Side-chain replacements in a minibinder against a NUDIX hydrolase

The target was a NUDIX hydrolase from Streptomycetaceae.

Target sequence: MGQDQQPALTSPERESTVSTEEDTTPEIIRLTADVVCARDGAVLLIERGWPPHKGRLALPGGHVDPGETSRTAAARELLEETGVHVDPDDLTLIGIYDTPDRDPRGRYVTAAYLVSVPADTTAQAQDDAAAICWKPLHDTGHLAFDHSEIVAAAQGRHNAPF

Starting binder sequence: QLLSPEDEAEMHAETARTLGLPAERFSSLEEIARYLKDNPAEAEARVAAAKDPAAGKRHVRMLEKFLRHGGDPDPQ

Predicted structure:
Amino acid sequence: MGQDQQPALTSPERESTVSTEEDTTPEIIRLTADVVCARDGAVLLIERGWPPHKGRLALPGGHVDPGETSRTAAARELLEETGVHVDPDDLTLIGIYDTPDRDPRGRYVTAAYLVSVPADTTAQAQDDAAAICWKPLHDTGHLAFDHSEIVAAAQGRHNAPF
Amino acid sequence: QLLSPEDEAEMHAETARTLGLPAERFSSLEEIARYLKDNPAEAEARVAAAKDPAAGKRHVRMLEKFLRHGGDPDPQ
Repeated sequence: MGQDQQPALTSPERESTVSTEEDTTPEIIRLTADVVCARDGAVLLIERGWPPHKGRLALPGGHVDPGETSRTAAARELLEETGVHVDPDDLTLIGIYDTPDRDPRGRYVTAAYLVSVPADTTAQAQDDAAAICWKPLHDTGHLAFDHSEIVAAAQGRHNAPF
Repeated sequence: QLLSPEDEAEMHAETARTLGLPAERFSSLEEIARYLKDNPAEAEARVAAAKDPAAGKRHVRMLEKFLRHGGDPDPQ
């Protein structure tokens, strides 16, 4: 009497498995957090310095670290990249963005947050961000990844003048 | 492999140029990243000596993120 053991789930491959009808290899998914930081109808954006989408504007954000929530990561990345400090409890979850090909590097899922900051809030490019700017929420141009969708959802969710 | 070969080659060449490193001594962006991690005083000196020290600092930070995140220089 023996138990069949499922093939090792530690295999990293996404497109190939041993010849079975179902792929039992777990997909590696990377979790990030992004922030719509709104000031007086504008959103804070950073210029990407590296591929993919080098030179395109994007929301501040990055990887969720081990032992960290996406909410904490969102506040931390906002501070690291732009110098803007917010209380994580002031962040409002907009949604989870998990379209499989949203990031050309691999399978990325992001938790998107919204925060409003005072009109006199200042920001500067920090960390590895090439530049920052404030753009009107309704006129951001085509952002990196699916970030234009996230900004649109922030506007629709709150019906705010952002 | 999070970076395409073309993107990695471009980043490797740009990083080496910005920091004044001999590109031919490093076969990959990872090798540059590990070298500078193991030699932090040299990393600081090369940033300070760069024609654009702010760009040099961004490259060093990108390399740190690259190593920390398994080959992802900046997920955002």

All structures and binding changes described here were predicted by a computational model, not observed in experiments.

The first candidate changed the binder's glutamate 14 to glutamine and histidine 69 to asparagine. By the model, it was less likely to bind than the start, which remained the working design. In helix 1, Glu14 had formed a salt bridge with the target's Lys54, which neutral Gln14 only grazed. In helix 4, Asn69 still lay against the target's His63, while the binder's Arg68 came near the like-charged target Arg76. Either replacement could have caused the decline.

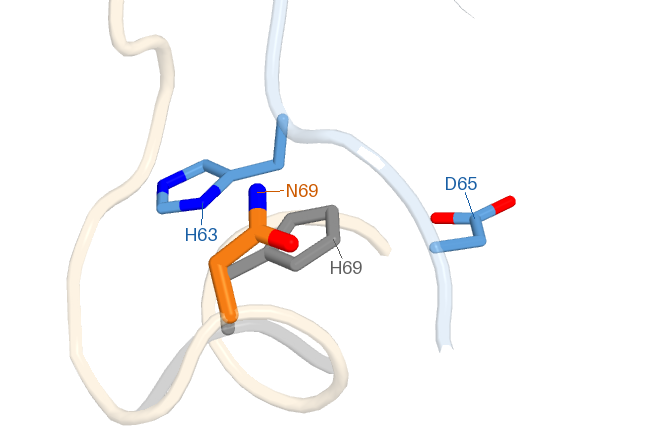
Binder histidine 69 (gray) to asparagine (orange), with the target's His63 and Asp65 in blue. The close-ups each come from a single predicted structure, whose polar contacts are dashed; the text follows the consensus of the predictions, so the two can differ.

Changing lysine 57 to arginine, in helix 4, left the predicted chance of binding about the same. Neither side chain made lasting contact with the target, and the positive charge was preserved. The replacement was not kept.

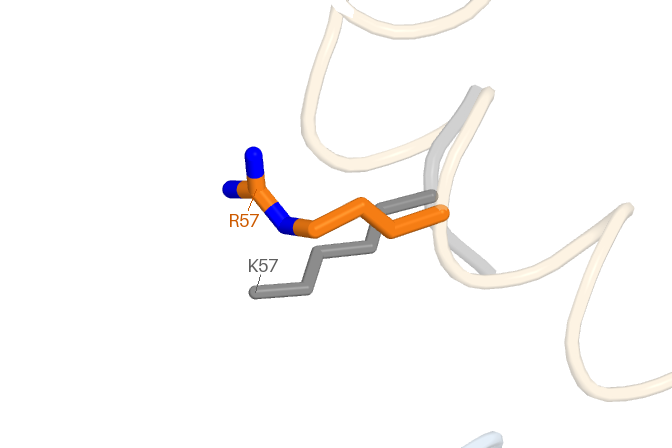
Binder lysine 57 to arginine, with no target residue near enough to draw.

Changing histidine 69 to tyrosine made the design more likely to bind, by the model. Tyr69 still rested against the target's His63 and added a hydrogen bond to its Asp65. The longer aromatic side chain probably placed its hydroxyl within reach of the carboxylate without giving up the ring packing. This candidate became the working design.

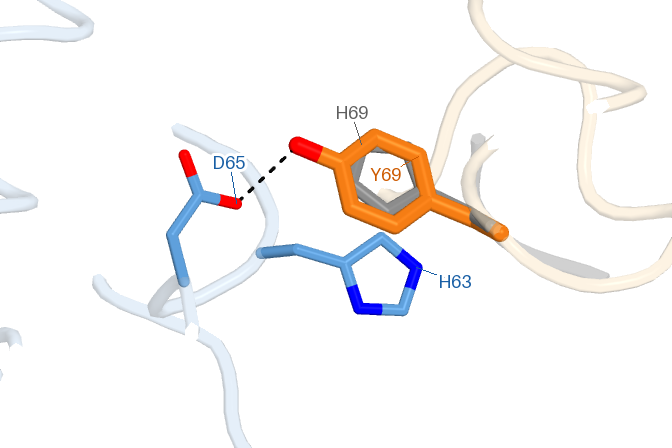
Binder histidine 69 to tyrosine, beside the target's His63 and Asp65.

With glutamate 14 changed to aspartate, the model found binding about as likely as before, and the working design stood. The shorter Asp14 lost the salt bridge to the target's Lys54, but the binder's Glu10, one helical turn away, took it up. A neighboring acid may therefore have covered the loss.

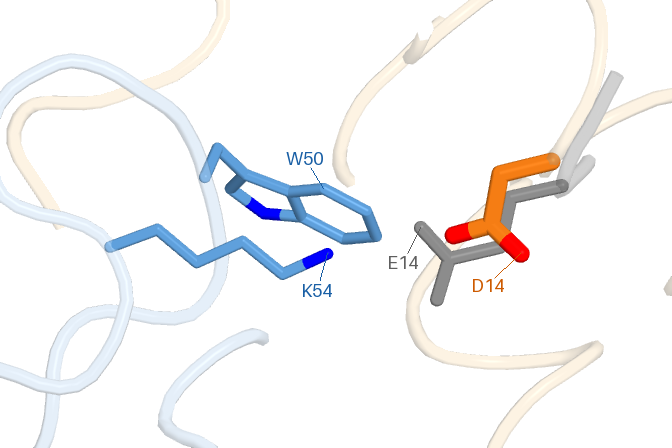
Binder glutamate 14 to aspartate, with the target's Trp50 and Lys54.

The next candidate combined aspartate 7 to asparagine with tyrosine 69 to alanine. It was far less likely to bind, by the model, and was dropped. Asp7 in helix 1 had leaned on the target's Pro51, and Tyr69 had engaged the target's His63 and Asp65. The model could not place the altered binder reliably, so its contacts were unknown. Losing tyrosine's ring and hydroxyl was a plausible cause, but the two replacements were not separated.

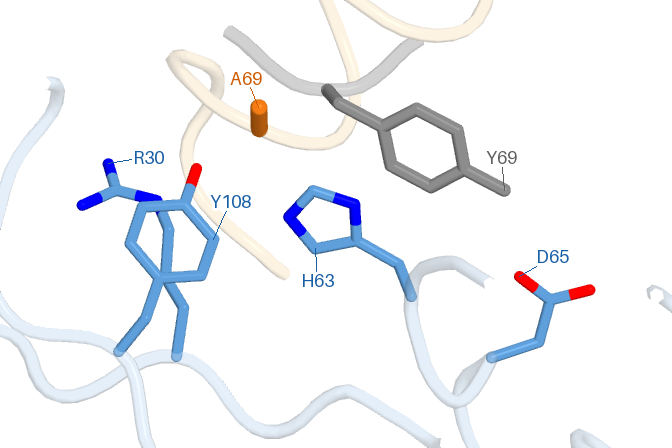
Binder tyrosine 69 to alanine, with the target's Arg30, His63, Asp65 and Tyr108.

In the binder's C-terminal loop, aspartate 72 to glutamate and aspartate 74 to glutamate together made predicted binding less likely, and neither was kept. Asp72 had hydrogen bonded to the target's His63 and Tyr108 and paired with its Arg105. Glu72 retained Tyr108 but paired with the target's Arg30 instead. Position 74 traded backbone hydrogen bonds with the target's Arg48 and Arg105 for bonds to His63, and sat near the like-charged target Glu77. Since the charges were unchanged, the added length seemed to have shifted the loop into a poorer fit.

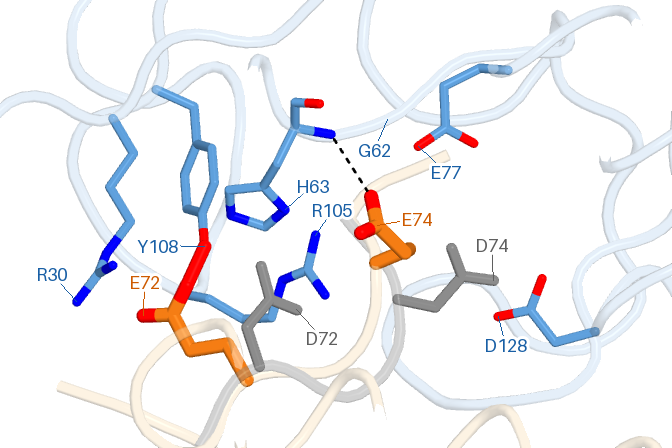
Binder aspartates 72 and 74 to glutamate, with target residues including Arg30, His63, Glu77, Arg105 and Tyr108.

Changing aspartate 7 to leucine gave a candidate that the model judged less likely to bind, so Asp7 stayed. Leucine lay against the target's Pro51 just as aspartate had, and the contacts did not explain the decline.

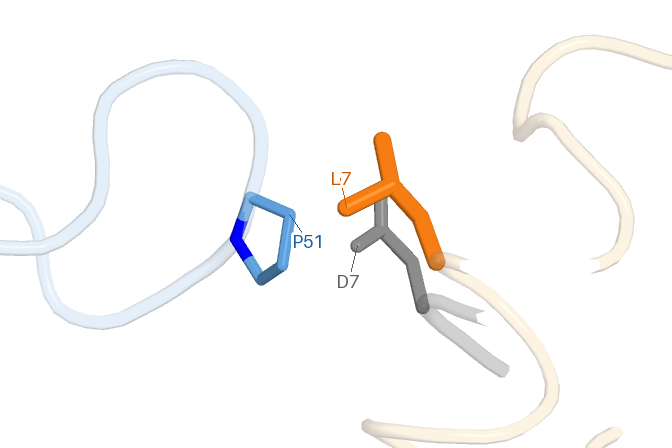
Binder aspartate 7 to leucine, beside the target's Pro51.

Histidine 59 to phenylalanine came together with tyrosine 69 to histidine, both in helix 4. Binding was predicted to be less likely, and the pair was discarded. Phe59 kept histidine's contact with the target's Trp50, while His69 lost the hydrogen bond to the target's Asp65. Undoing the earlier gain at position 69 could have accounted for the result, leaving the effect of Phe59 uncertain.

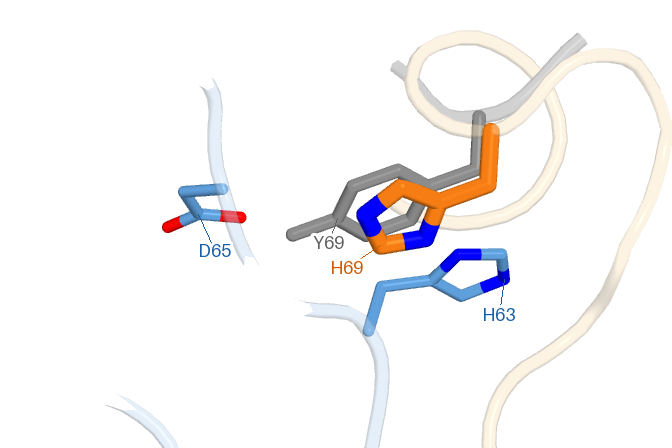
Binder tyrosine 69 to histidine, with the target's His63 and Asp65.

Methionine 11 to glutamate, in helix 1, left the design less likely to bind in the model and was set aside. Met11 had nestled against the target's Trp50 and Pro51. Glu11 kept Pro51 and gained a salt bridge with the target's Lys54, but lost Trp50, as did the binder's His59 amid other shifts in packing. The new charge pair apparently did not make up for disturbing the nonpolar contact with the tryptophan ring.

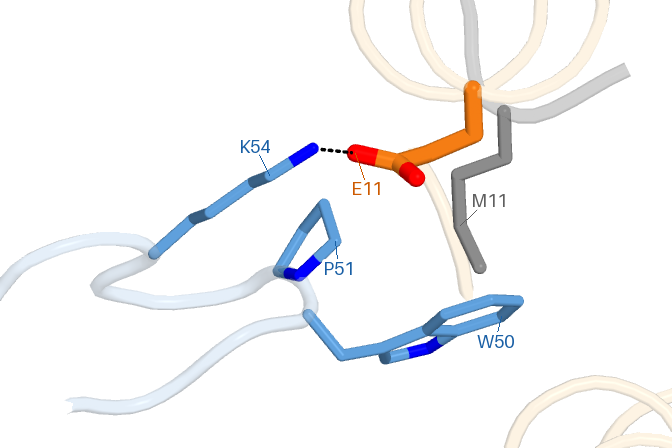
Binder methionine 11 to glutamate, with the target's Trp50, Pro51 and Lys54.

Another candidate paired threonine 18 to valine with aspartate 72 to threonine. By the model it was more likely to bind, and both replacements entered the working design. Position 18, in helix 1, had no persistent target contact before or after. Thr72 gave up the bonds to the target's His63 and Tyr108 and held its Arg105 by a hydrogen bond in place of a salt bridge. Meanwhile the binder's Leu3 and the backbone of its Pro73 reached Arg105, and its Asp74 settled against the target's Gly62. A small neutral residue may have let the loop seat better, although a contribution from Val18 could not be excluded.

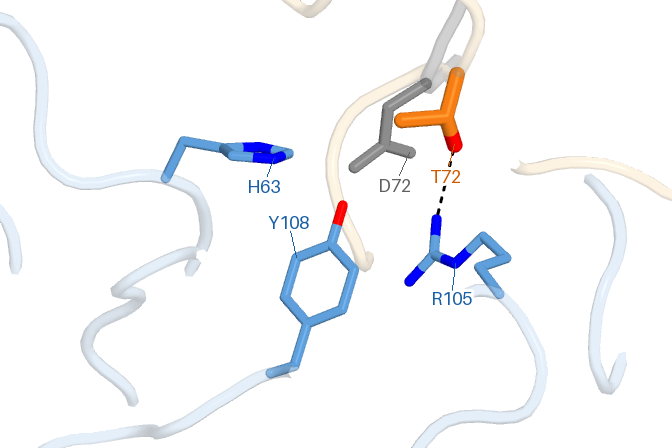
Binder aspartate 72 to threonine, with the target's His63, Arg105 and Tyr108.

Further along that loop, proline 75 to alanine made binding more likely, according to the model, and was carried forward. In the working design, Pro75 had made only a backbone hydrogen bond to the target's Arg48. Ala75 kept it, added backbone bonds to the target's His63 and Arg105, and tucked against its Thr32 and Gly62. The binder's Gln76 also gained a bond to Arg48, and its Asp74 took over from Pro73 in bonding to Arg105. Proline restricts the backbone and lacks an amide hydrogen, so alanine probably freed the chain to meet these partners.

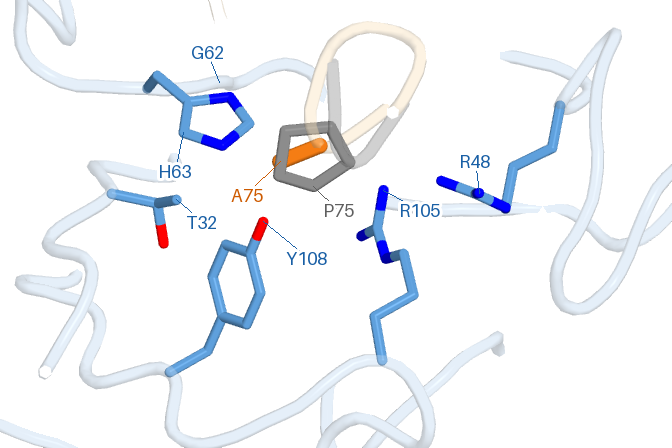
Binder proline 75 to alanine, with the target's Thr32, Arg48, Gly62, His63, Arg105 and Tyr108.

When threonine 72 was changed to tryptophan, predicted binding became far less likely, and Thr72 was retained. Trp72 pressed against the target's Pro52 and Arg105 but lost the hydrogen bond to that arginine. The binder's Leu2 and Leu3 also came away from Arg105, and Leu2 from the target's Arg30. The bulky ring appeared to have crowded out the binder's own N-terminus.

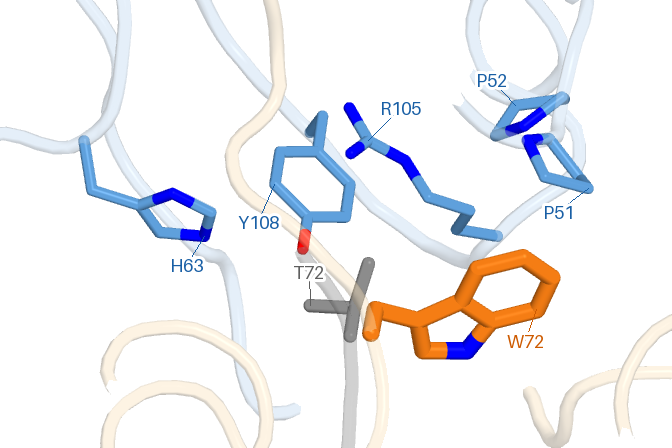
Binder threonine 72 to tryptophan, with the target's Pro51, Pro52, His63, Arg105 and Tyr108.

Aspartate 74 to arginine produced a candidate far less likely to bind, by the model, and it was not adopted. Although Asp74 lay near the target's acidic Glu77, it had hydrogen bonded to the side chain and backbone of the target's His63 and, through its own backbone, to the target's Arg105. Arg74 made only glancing contacts, and the neighboring Ala75 lifted off the target's Thr32 and Gly62. A long positive side chain probably fitted poorly near the target's Arg48 and Arg105, whatever repulsion it relieved.

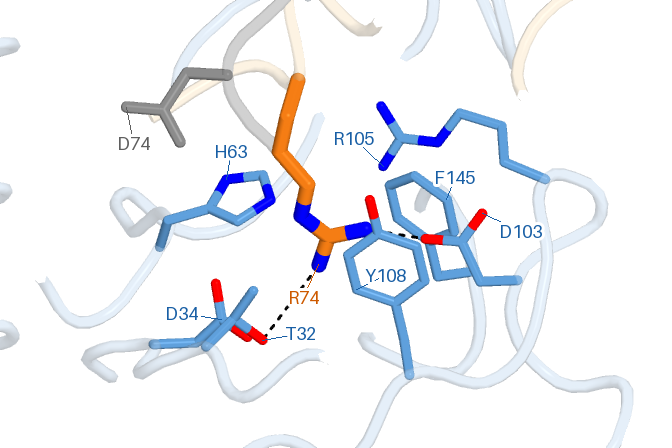
Binder aspartate 74 to arginine, with target residues including Thr32, Asp34, His63 and Arg105.

Tyrosine 69 to histidine, this time alone, made the design less likely to bind in the model, so tyrosine stayed. Packing against the target's His63 survived, but the hydrogen bond to its Asp65 disappeared. This supported the inference that the bond underlay tyrosine's advantage, even with the loop altered.

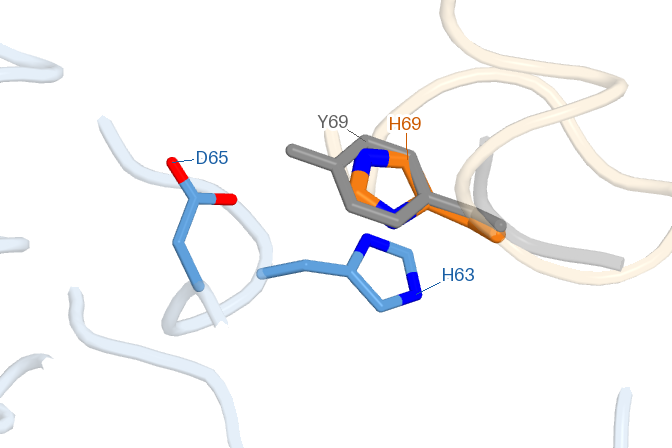
Binder tyrosine 69 to histidine, beside the target's His63 and Asp65.

Glycine 56 to alanine, in helix 4, made no clear difference to the modelled likelihood of binding and was not taken up. Alanine generally suits a helix better than glycine does, but neither residue stayed in touch with the target.

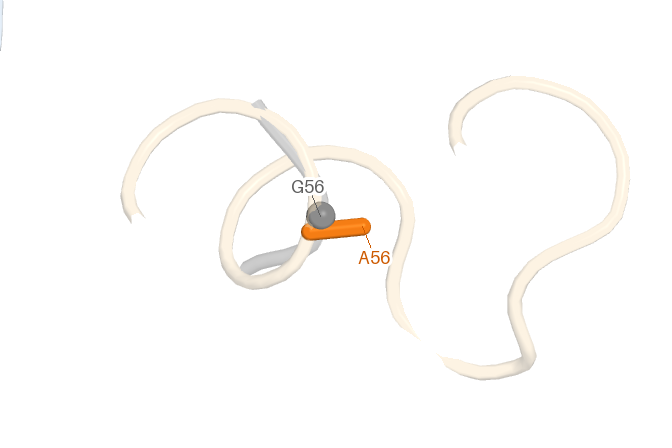
Binder glycine 56 to alanine, with no target residue close enough to show.

With alanine 75 changed to leucine, the candidate was predicted to be far less likely to bind and was rejected. Leu75 rested on the target's Arg48 but lost alanine's backbone hydrogen bonds and its fit against the target's Thr32 and Gly62. The binder's Gln76 also lost its bond to Arg48. The space was probably too tight for leucine, which kept the backbone from its partners.

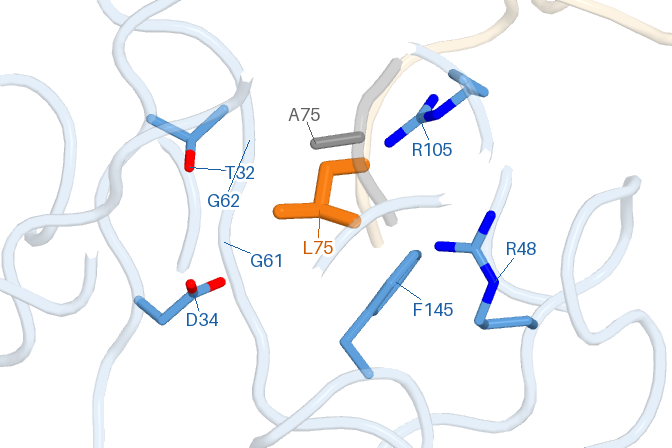
Binder alanine 75 to leucine, with target residues including Thr32, Arg48, Gly62 and Arg105.

The best design overall carried threonine 18 to valine, histidine 69 to tyrosine, aspartate 72 to threonine and proline 75 to alanine. By the model, it was far more likely to bind than the start, and its interface was predicted with confidence.

Final binder sequence: QLLSPEDEAEMHAETARVLGLPAERFSSLEEIARYLKDNPAEAEARVAAAKDPAAGKRHVRMLEKFLRYGGTPDAQ

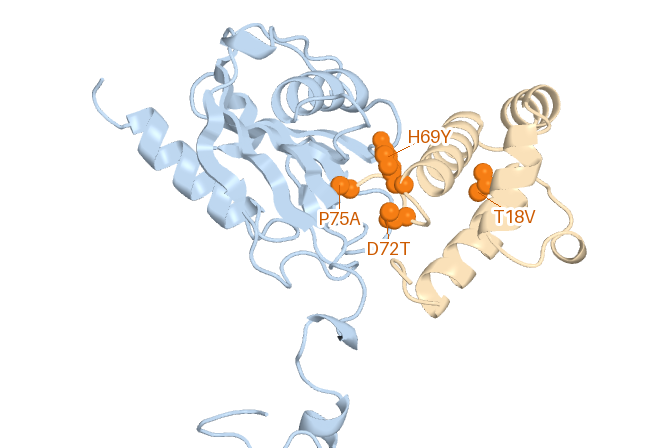
The whole final complex, with the target in pale blue, the binder in pale orange and the side chains that differ from the start as orange spheres.

For this target, the predictions favored a C-terminal binder loop lying close enough to hydrogen bond through its backbone with the target's Arg48, His63 and Arg105. That meant a small alanine at binder position 75, a short aspartate at 74 and, less certainly, a compact polar threonine at 72. Gln76 extended the network to the target's Asp34 and Arg48, while the binder's Leu2 and Leu3 covered Arg105.

On helix 4, the predictions favored tyrosine at 69, with a ring for the target's His63 and a hydroxyl for its Asp65. The binder's Arg61 and Lys65 paired with the target's acidic patch of Glu80, Asp127 and Asp128, and its Arg68 with Asp65, though these positions were never varied. The binder's His59 and Met62 lay on the target's Trp50, and its Asp7 and Met11 on Pro51. Positions 14, 56 and 57 tolerated conservative replacements. The predictions argued against bulk at 72 or 75, arginine at 74, lengthening both loop acids, leucine at 7 and glutamate at 11, even where the replacement made a new contact of its own.